Client: The target is TnpA transposase from Legionella: MPKYHLILNLPGFSIVKVRGYQPLILEVTYNRLARCSHCQSKRVRKKSSYIRRVHHELIGHRRSILRFKAYKLYCHTCYRYGNQQFPGINKHQRATWRAQAAVFHEHSRGVSQKDLSERYKQGKATIERWYQRHYEEQHRELINKPCPIVLGIKE

The starting minibinder is: DEEKELLKLIEKYLGYNILENFKRVIKENKNYKEYIESLKLLIELSKDKKELEILKKMYKFFIKKLKSQ

This is the structural model for those sequences.
């Protein structure tokens, strides 16, 4: 297990350095081999790099932001370009699944969206979007089944 | 008991990430050493008196768990 895995809780990431106080900046590295986002082939070439900054869940009272290098890849198996993908961080999203889950569960326990907006320093529309993304993911299995005669309407 | 009191304090003051990790480590009954190392970092980084108090209680709780294995 990577050191400090239980603070980060993201598969394949390790903390390199922690900076700041509010927010905490978690400088992290992804330690697994890059794979094509289309076919999962290991036959990829790193074409360029860029820095991602992604909101993570709160650590105590403090906001946390992941900062890490990501790559644009070219696949020699399917001949496509694609951005590297990371478990727990959706393509083009600025929040980890864990941040979205934390917002969902806190709001479900009665924390107002106003309070969450203040805690995360994100607009209410963003907080609502994080809540809805997690809600939809939890119910995806139920939606995938054909509508039962009696119960399909609950989705 | 000490576990139930910690759960209440964690839920109220330390947020979802720390709560779920606490629950998972206890349920799996393993990785206590790794979690203790994470708690040491959180204690080192904390500047909030209430957060620090709870983190130290968690640290002591898991030290007891580790010694009992």
């Amino acid at each position: 297990m990577p050191k400090y895995h239980l603070i980060l809780n993201l598969p394949g990431f390790s903390i390199v350095k922690v900076r700041g106080y509010q927010p905490l900046i978690l400088e992290v590295t992804y330690n697994r081999l890059a794979r094509c986002s289309h076919c999962q082939s290991k036959r990829v070439r790193k074409k360029s790099s860029y820095i991602r900054r992604v909101h993570h869940e709160l650590i105590g009272h403090r906001r946390s932001i992941l900062r890490f290098k990501a790559y644009k890849l070219y696949c020699h198996t399917c001949y496509r370009y694609g951005n590297q993908q990371f478990p727990g961080i959706n393509k083009h999203q600025r929040a980890t699944w864990r941040a979205q889950a934390a917002v969902f569960h806190e709001h479900s326990r009665g924390v107002s969206q106003k309070d969450l907006s203040e805690r995360y320093k994100q607009g209410k529309a963003t907080i609502e979007r994080w809540y809805q993304r997690h809600y939809e993911e939890q119910h995806r299995e139920l939606i995938n089944k054909p509508c039962p005669i009696v119960l399909g309407i609950k989705e | 008991d000490e576990e139930k009191e910690l759960l209440k304090l964690i839920e109220k003051y330390l947020g979802y990430n720390i709560l779920e990790n606490f629950k998972r480590v206890i349920k799996e009954n393993k990785n206590y050493k790794e979690y203790i190392e994470s708690l040491k970092l959180l204690i080192e980084l904390s500047k909030d008196k209430k957060e620090l108090e709870i983190l130290k209680k968690m640290y002591k709780f898991f030290i007891k768990k580790l010694k009992s294995q």

Consultant: All structures and binding outcomes here are computed predictions, not measurements.

Client: The first trial changes the binder's Y to N at position 16, N to R at 17 and K to W at 23. Is that an improvement or a regression?

Consultant: A large predicted regression. In the starting design, Y16 lies against target A102 and H105, N17 hydrogen-bonds to target I7, N9, E57 and R98, and K23 sits near the like-charged target R109. The variant cannot be placed reliably, so no single substitution can be blamed.

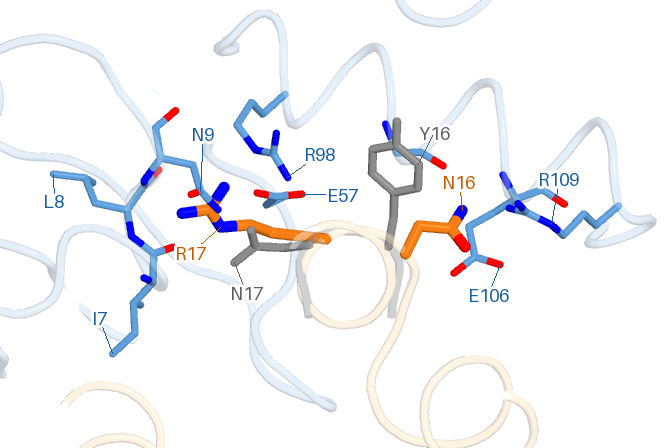
Binder N to R at 17 and Y to N at 16, overlaid on the earlier pose near target E57, R98 and A102, with old side chains gray, new ones orange and target residues blue. In every panel, a dashed line is a polar contact in that particular model; only those that persist from model to model count as bonds in the text.

Client: Do N to R at position 17, S to E at 38 and K to V at 47 sacrifice predicted binding strength?

Consultant: Yes, predicted strength falls, and the pose is uncertain. Originally, S38 rests on target I7 and K47 on target Y21. Both trials introduce R17, which may be too long and positive for a site beside target R98.

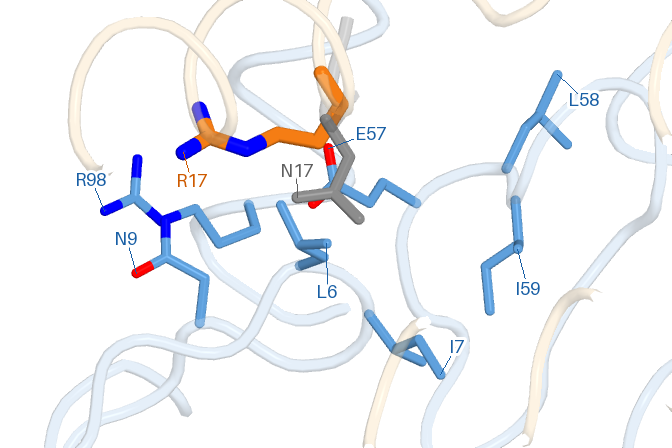
Binder N to R at 17, with target I7, N9, E57 and R98.

Client: Do S to E at position 38, L to I at 45 and S to T at 46 compromise predicted binding?

Consultant: No, they bring a predicted improvement and become the running best. The binder shifts, and E38 trades serine's contact with target I7 for packing on H5 and L6 and a hydrogen bond to the L6 backbone, plausibly through its longer reach. I45 keeps leucine's contacts with target V18 and R62 and adds L24. T46, like serine, only grazes target R62.

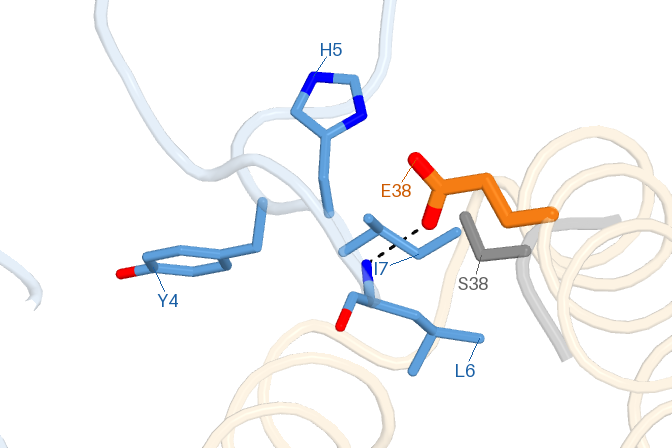
Binder S to E at 38, with target Y4, H5, L6 and I7.

Client: Are F to K at position 22 and E to L at 38 predicted to make it a weaker binder?

Consultant: Yes, far weaker in prediction, with no dependable pose. Leucine cannot make E38's side-chain hydrogen bond to the target backbone. F22 only brushes target L6, so lysine there might instead disturb the binder's own packing.

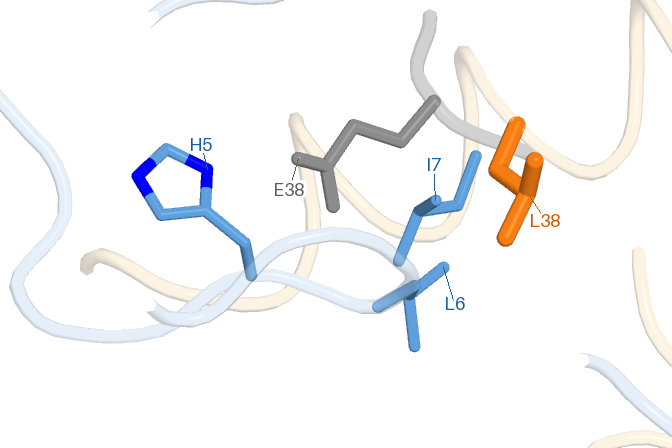
Binder E to L at 38, overlaid on the earlier pose beside target H5, L6 and I7.

Client: Would weaker binding be expected from G to A at position 15, Y to I at 16 and K to P at 47?

Consultant: Yes, much weaker binding is predicted, and the placement is unclear. Y16's ring, now against target H105, E106 and R109, is removed. Alanine and proline also restrict loops, near target H61 and Y21 respectively, which may contribute.

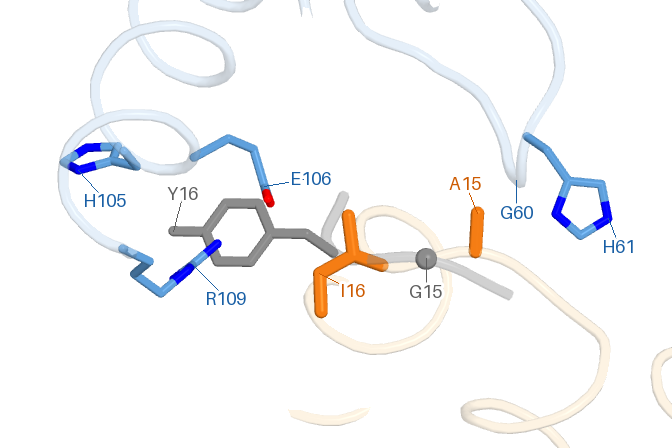
Binder Y to I at 16 and G to A at 15, with target H61, H105, E106 and R109.

Client: Which way do G to T at position 15, V to W at 25 and N to Y at 31 shift predicted affinity?

Consultant: Predicted affinity drops sharply. T15 packs on target G60, and Y31 adds target M1 to asparagine's contact with P2. But W25 loses valine's light touch on target Y4 and L6, and binder Y16 leaves target E106 and R109. The added bulk seems to compensate poorly.

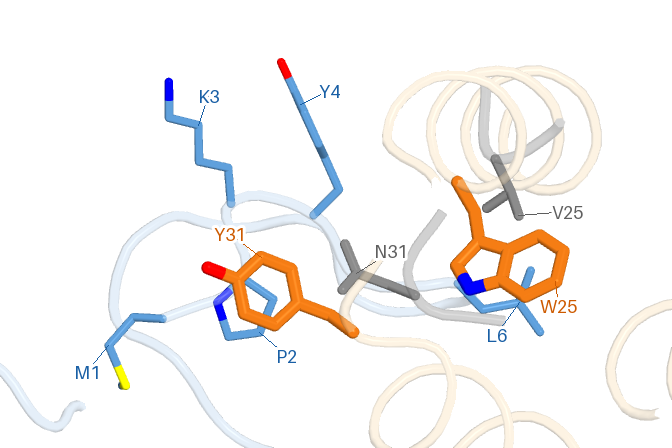
Binder V to W at 25 and N to Y at 31, with target M1, P2, Y4 and L6.

Client: Are K to L at position 12 and I to D at 45 an improvement or a regression?

Consultant: A large predicted regression, without a trustworthy pose. K12 hardly meets target H61, whereas I45 nestles against target V18 and L24. Putting a charge against that hydrophobic patch is the likelier cost.

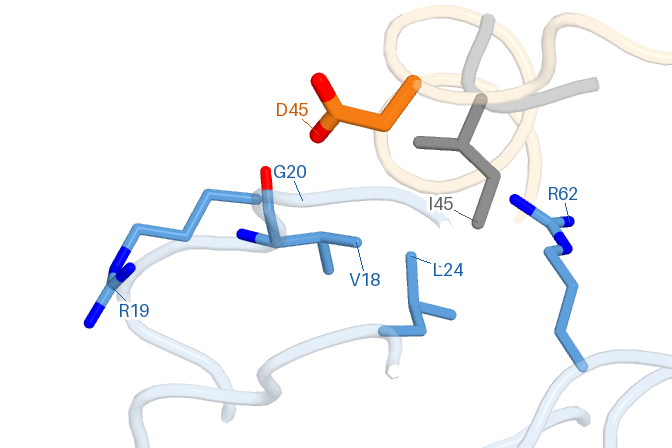
Binder I to D at 45, with target V18, L24 and R62.

Client: Do Y to L at position 16, N to S at 17 and I to L at 18 sacrifice predicted binding strength?

Consultant: No, predicted strength improves, making this the running best. S17 still packs on target E57 and hydrogen-bonds to it, replacing asparagine's bond to the target L58 backbone. L16 touches less than tyrosine did, and L18, like isoleucine, makes little contact. Elsewhere, binder E20 gains a salt bridge with target R98. Smaller side chains may let this helix seat better.

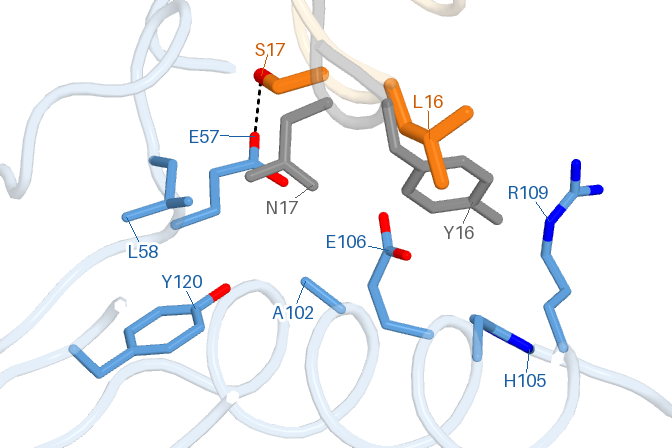
Binder N to S at 17 and Y to L at 16, with target E57, L58, H105 and E106.

Client: Are E to Y at position 11, Y to F at 13 and L to F at 14 expected to compromise binding?

Consultant: Yes, they are predicted to. Y11 engages target R109 and F14 packs on target G60, both previously faint contacts. However, the binder moves, losing position 13's backbone hydrogen bond to target H61 and the E20 salt bridge, which may outweigh those gains.

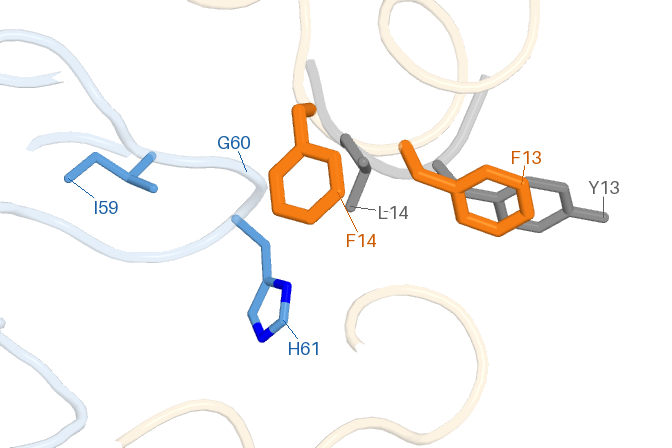
Binder L to F at 14 and Y to F at 13, with target I59, G60 and H61.

Client: Are K to E at position 12 and K to V at 47 predicted to make it a weaker binder?

Consultant: No, a stronger one in prediction, and the new running best. E12 skims target R109 where lysine skimmed H61, and V47 keeps lysine's contact with target Y21. As the pose adjusts, binder E11 hydrogen-bonds to target H105 and packs on H105 and R109. Shedding positive charge may suit this arginine-rich surface.

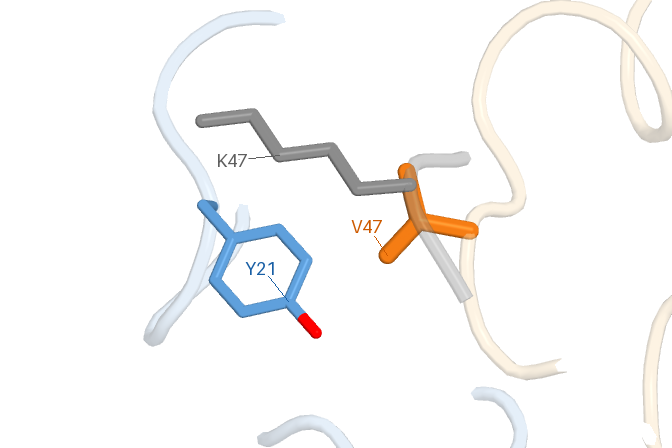
Binder K to V at 47, with target Y21.

Client: Would weaker binding be expected from V to I at position 47 and D to L at 48?

Consultant: Yes, far weaker binding is predicted, with no settled pose. V47 rests on target Y21, while D48 scarcely reaches target H61. These contacts do not explain so large a loss.

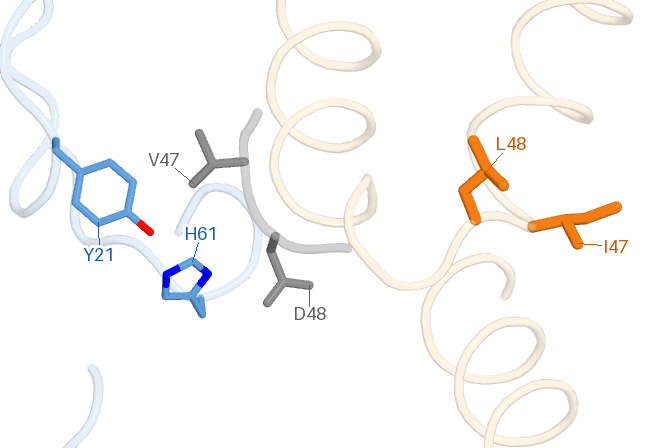
Binder V to I at 47 and D to L at 48, overlaid on the earlier pose near target Y21 and H61.

Client: Which way do N to F at position 21 and V to W at 47 shift predicted affinity?

Consultant: Steeply downward in the prediction. F21 packs on target L6 and I7 but forfeits asparagine's hydrogen bonds to target N9 and the L6 backbone. W47 extends from target Y21 to Q22. The binder shifts, and its E11 loses target H105 and R109, suggesting that extra packing cannot replace these interactions.

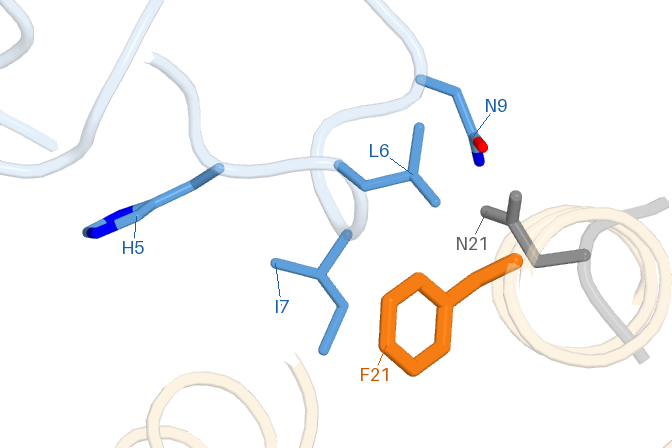
Binder N to F at 21, with target L6, I7 and N9.

Client: Are E to R at position 11 and E to P at 51 an improvement or a regression?

Consultant: A large predicted regression, leaving the pose unresolved. Arginine puts a positive charge where E11 meets target H105 and R109. Proline cannot reproduce E51's hydrogen bonding to target H61 and may distort the binder's fourth helix.

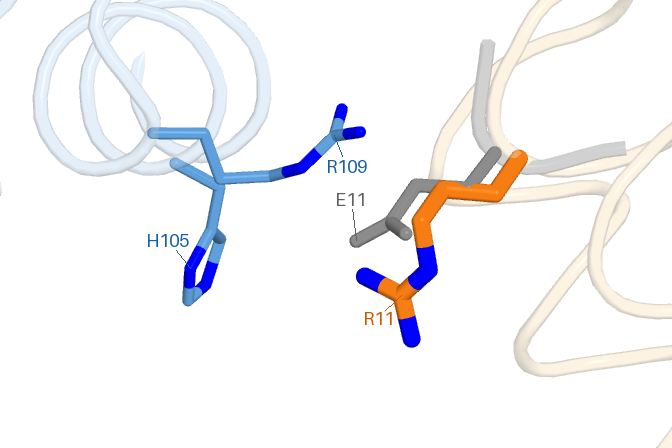
Binder E to R at 11, with target H105 and R109.

Client: Do E to Q at position 11, L to K at 16 and L to Y at 39 sacrifice predicted binding strength?

Consultant: Yes, heavily in the prediction, and no reliable pose emerges. Glutamine removes the negative charge near target R109. In the running best, L16 packs on target A101, A102 and H105, and L39 on target L6, spots that may reject charge and bulk respectively.

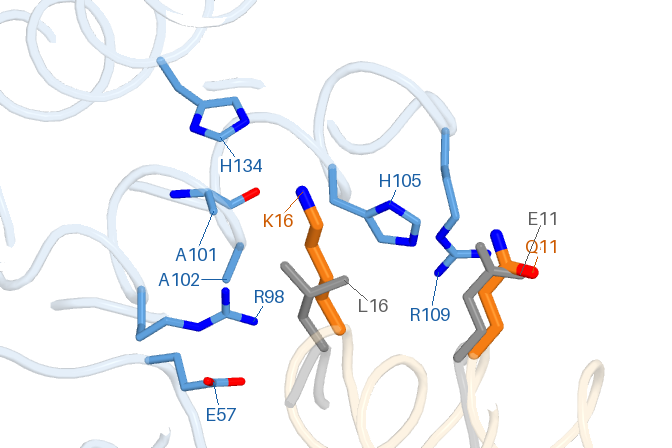
Binder L to K at 16 and E to Q at 11, overlaid on the earlier pose near target A101, A102, H105 and R109.

Client: Are E to Y at position 11, G to Q at 15 and E to Q at 51 expected to compromise binding?

Consultant: Yes, predicted binding suffers greatly. Y11 hydrogen-bonds to target E106 and R109 instead of H105, and Q15 reaches target I7, E57 and I59, beyond glycine's slight contacts. Yet Q51 loses the hydrogen bonds to target H61, and binder I45 its backbone bond to target R62. Those anchors may matter more.

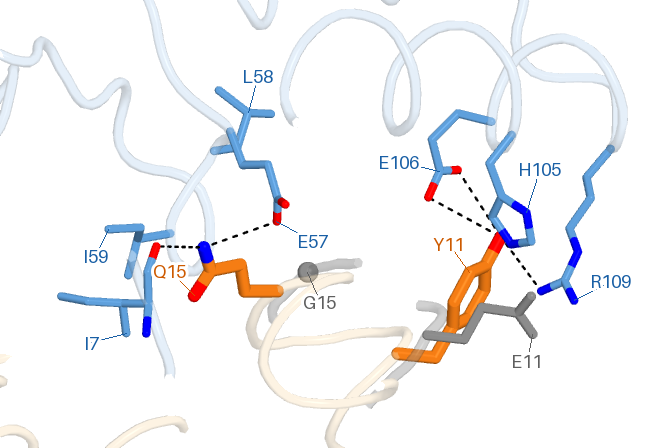
Binder E to Y at 11 and G to Q at 15, with target I7, E57, H105 and R109.

Client: Are S to K at position 17, L to V at 19 and L to F at 39 predicted to make it a weaker binder?

Consultant: Yes, far weaker by prediction, with no convincing placement. S17 fits against target I7 and N9 and hydrogen-bonds to target E57 and R98, probably leaving little room for lysine. L19 merely grazes target H105, while F39 adds bulk where leucine meets target L6.

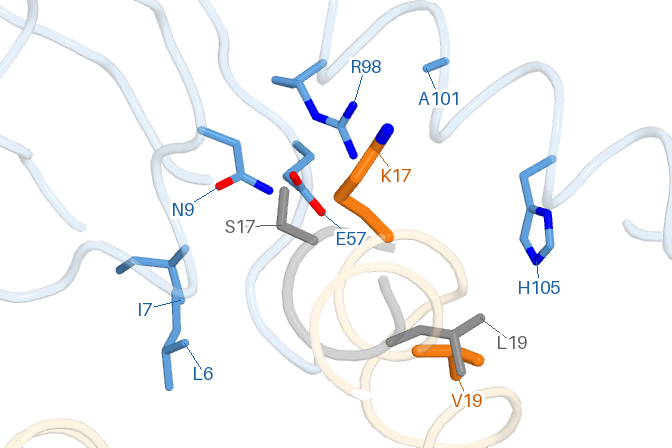
Binder S to K at 17 and L to V at 19, overlaid on the earlier pose near target E57, R98 and H105.

Client: Would weaker binding be expected from S to N at position 17 and E to T at 38?

Consultant: Yes, much weaker binding is predicted, and the pose is doubtful. Threonine is probably too short for E38's hydrogen bonds to the backbone of target H5 and L6. Asparagine was accommodated at 17 earlier, though it may fit the adjusted pose less well.

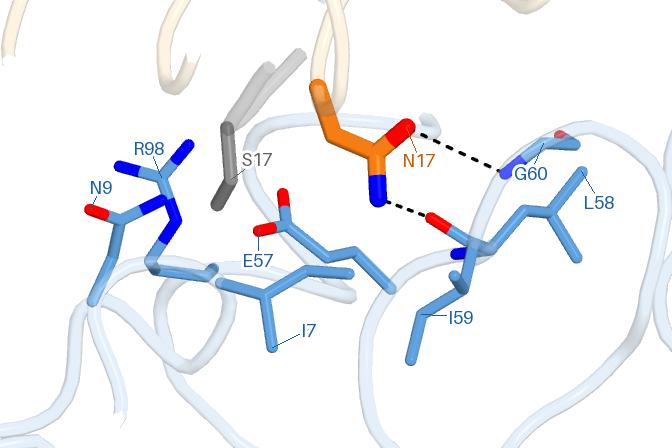
Binder S to N at 17, with target I7, N9, E57 and R98.

Client: Which way do G to R at position 15, S to Q at 17 and I to F at 45 shift predicted affinity?

Consultant: Far downward in the prediction, with no credible pose. All three add bulk: the first two near target E57, the third where I45's backbone bonds to target R62. Crowding is a plausible cause.

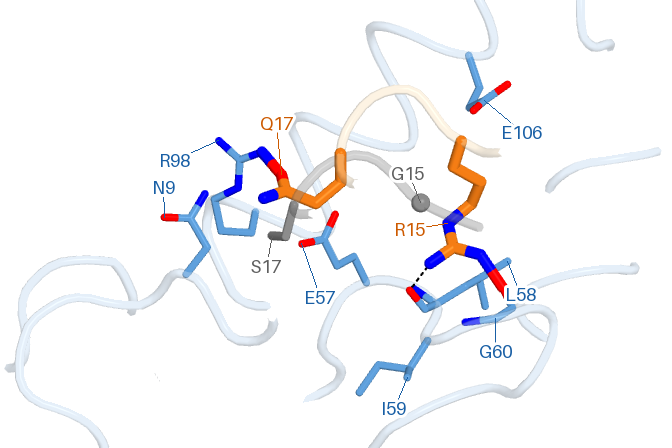
Binder S to Q at 17 and G to R at 15, with target E57, L58 and R98.

Client: Which design is best overall?

Consultant: The one from the tenth trial, predicted to bind far better than the start, with a confidently modelled interface: DEEKELLKLIEEYLGLSLLENFKRVIKENKNYKEYIEELKLLIEITVDKKELEILKKMYKFFIKKLKSQ

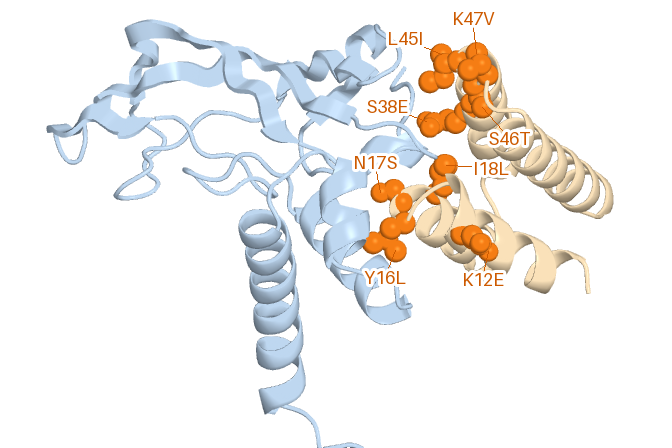
The final complex, with the target pale blue, the binder pale orange and side chains that differ from the start as orange spheres.

Client: What does this target want from a binder?

Consultant: The predictions favor a small polar residue at binder position 17, between target E57 and R98, and N21 bonding to target L6 and N9. They favor glutamates at 11 by target H105 and R109, at 20 by R98, at 38 along the H5 and L6 backbone, and at 51 by H61.

They also favor aliphatic side chains: L16 against target A101, A102 and H105; L18, L39, L41 and L42 over the target's K3 to I7 stretch; and V47 on target Y21. Binder L14 and I45 add backbone hydrogen bonds to target G60 and R62.

They disfavor replacing binder G15, long side chains at 17, positive charge at 11 or 16, aspartate at 45, and aromatic rings that displace hydrogen bonds. Since every trial combines substitutions, these individual preferences remain inferences.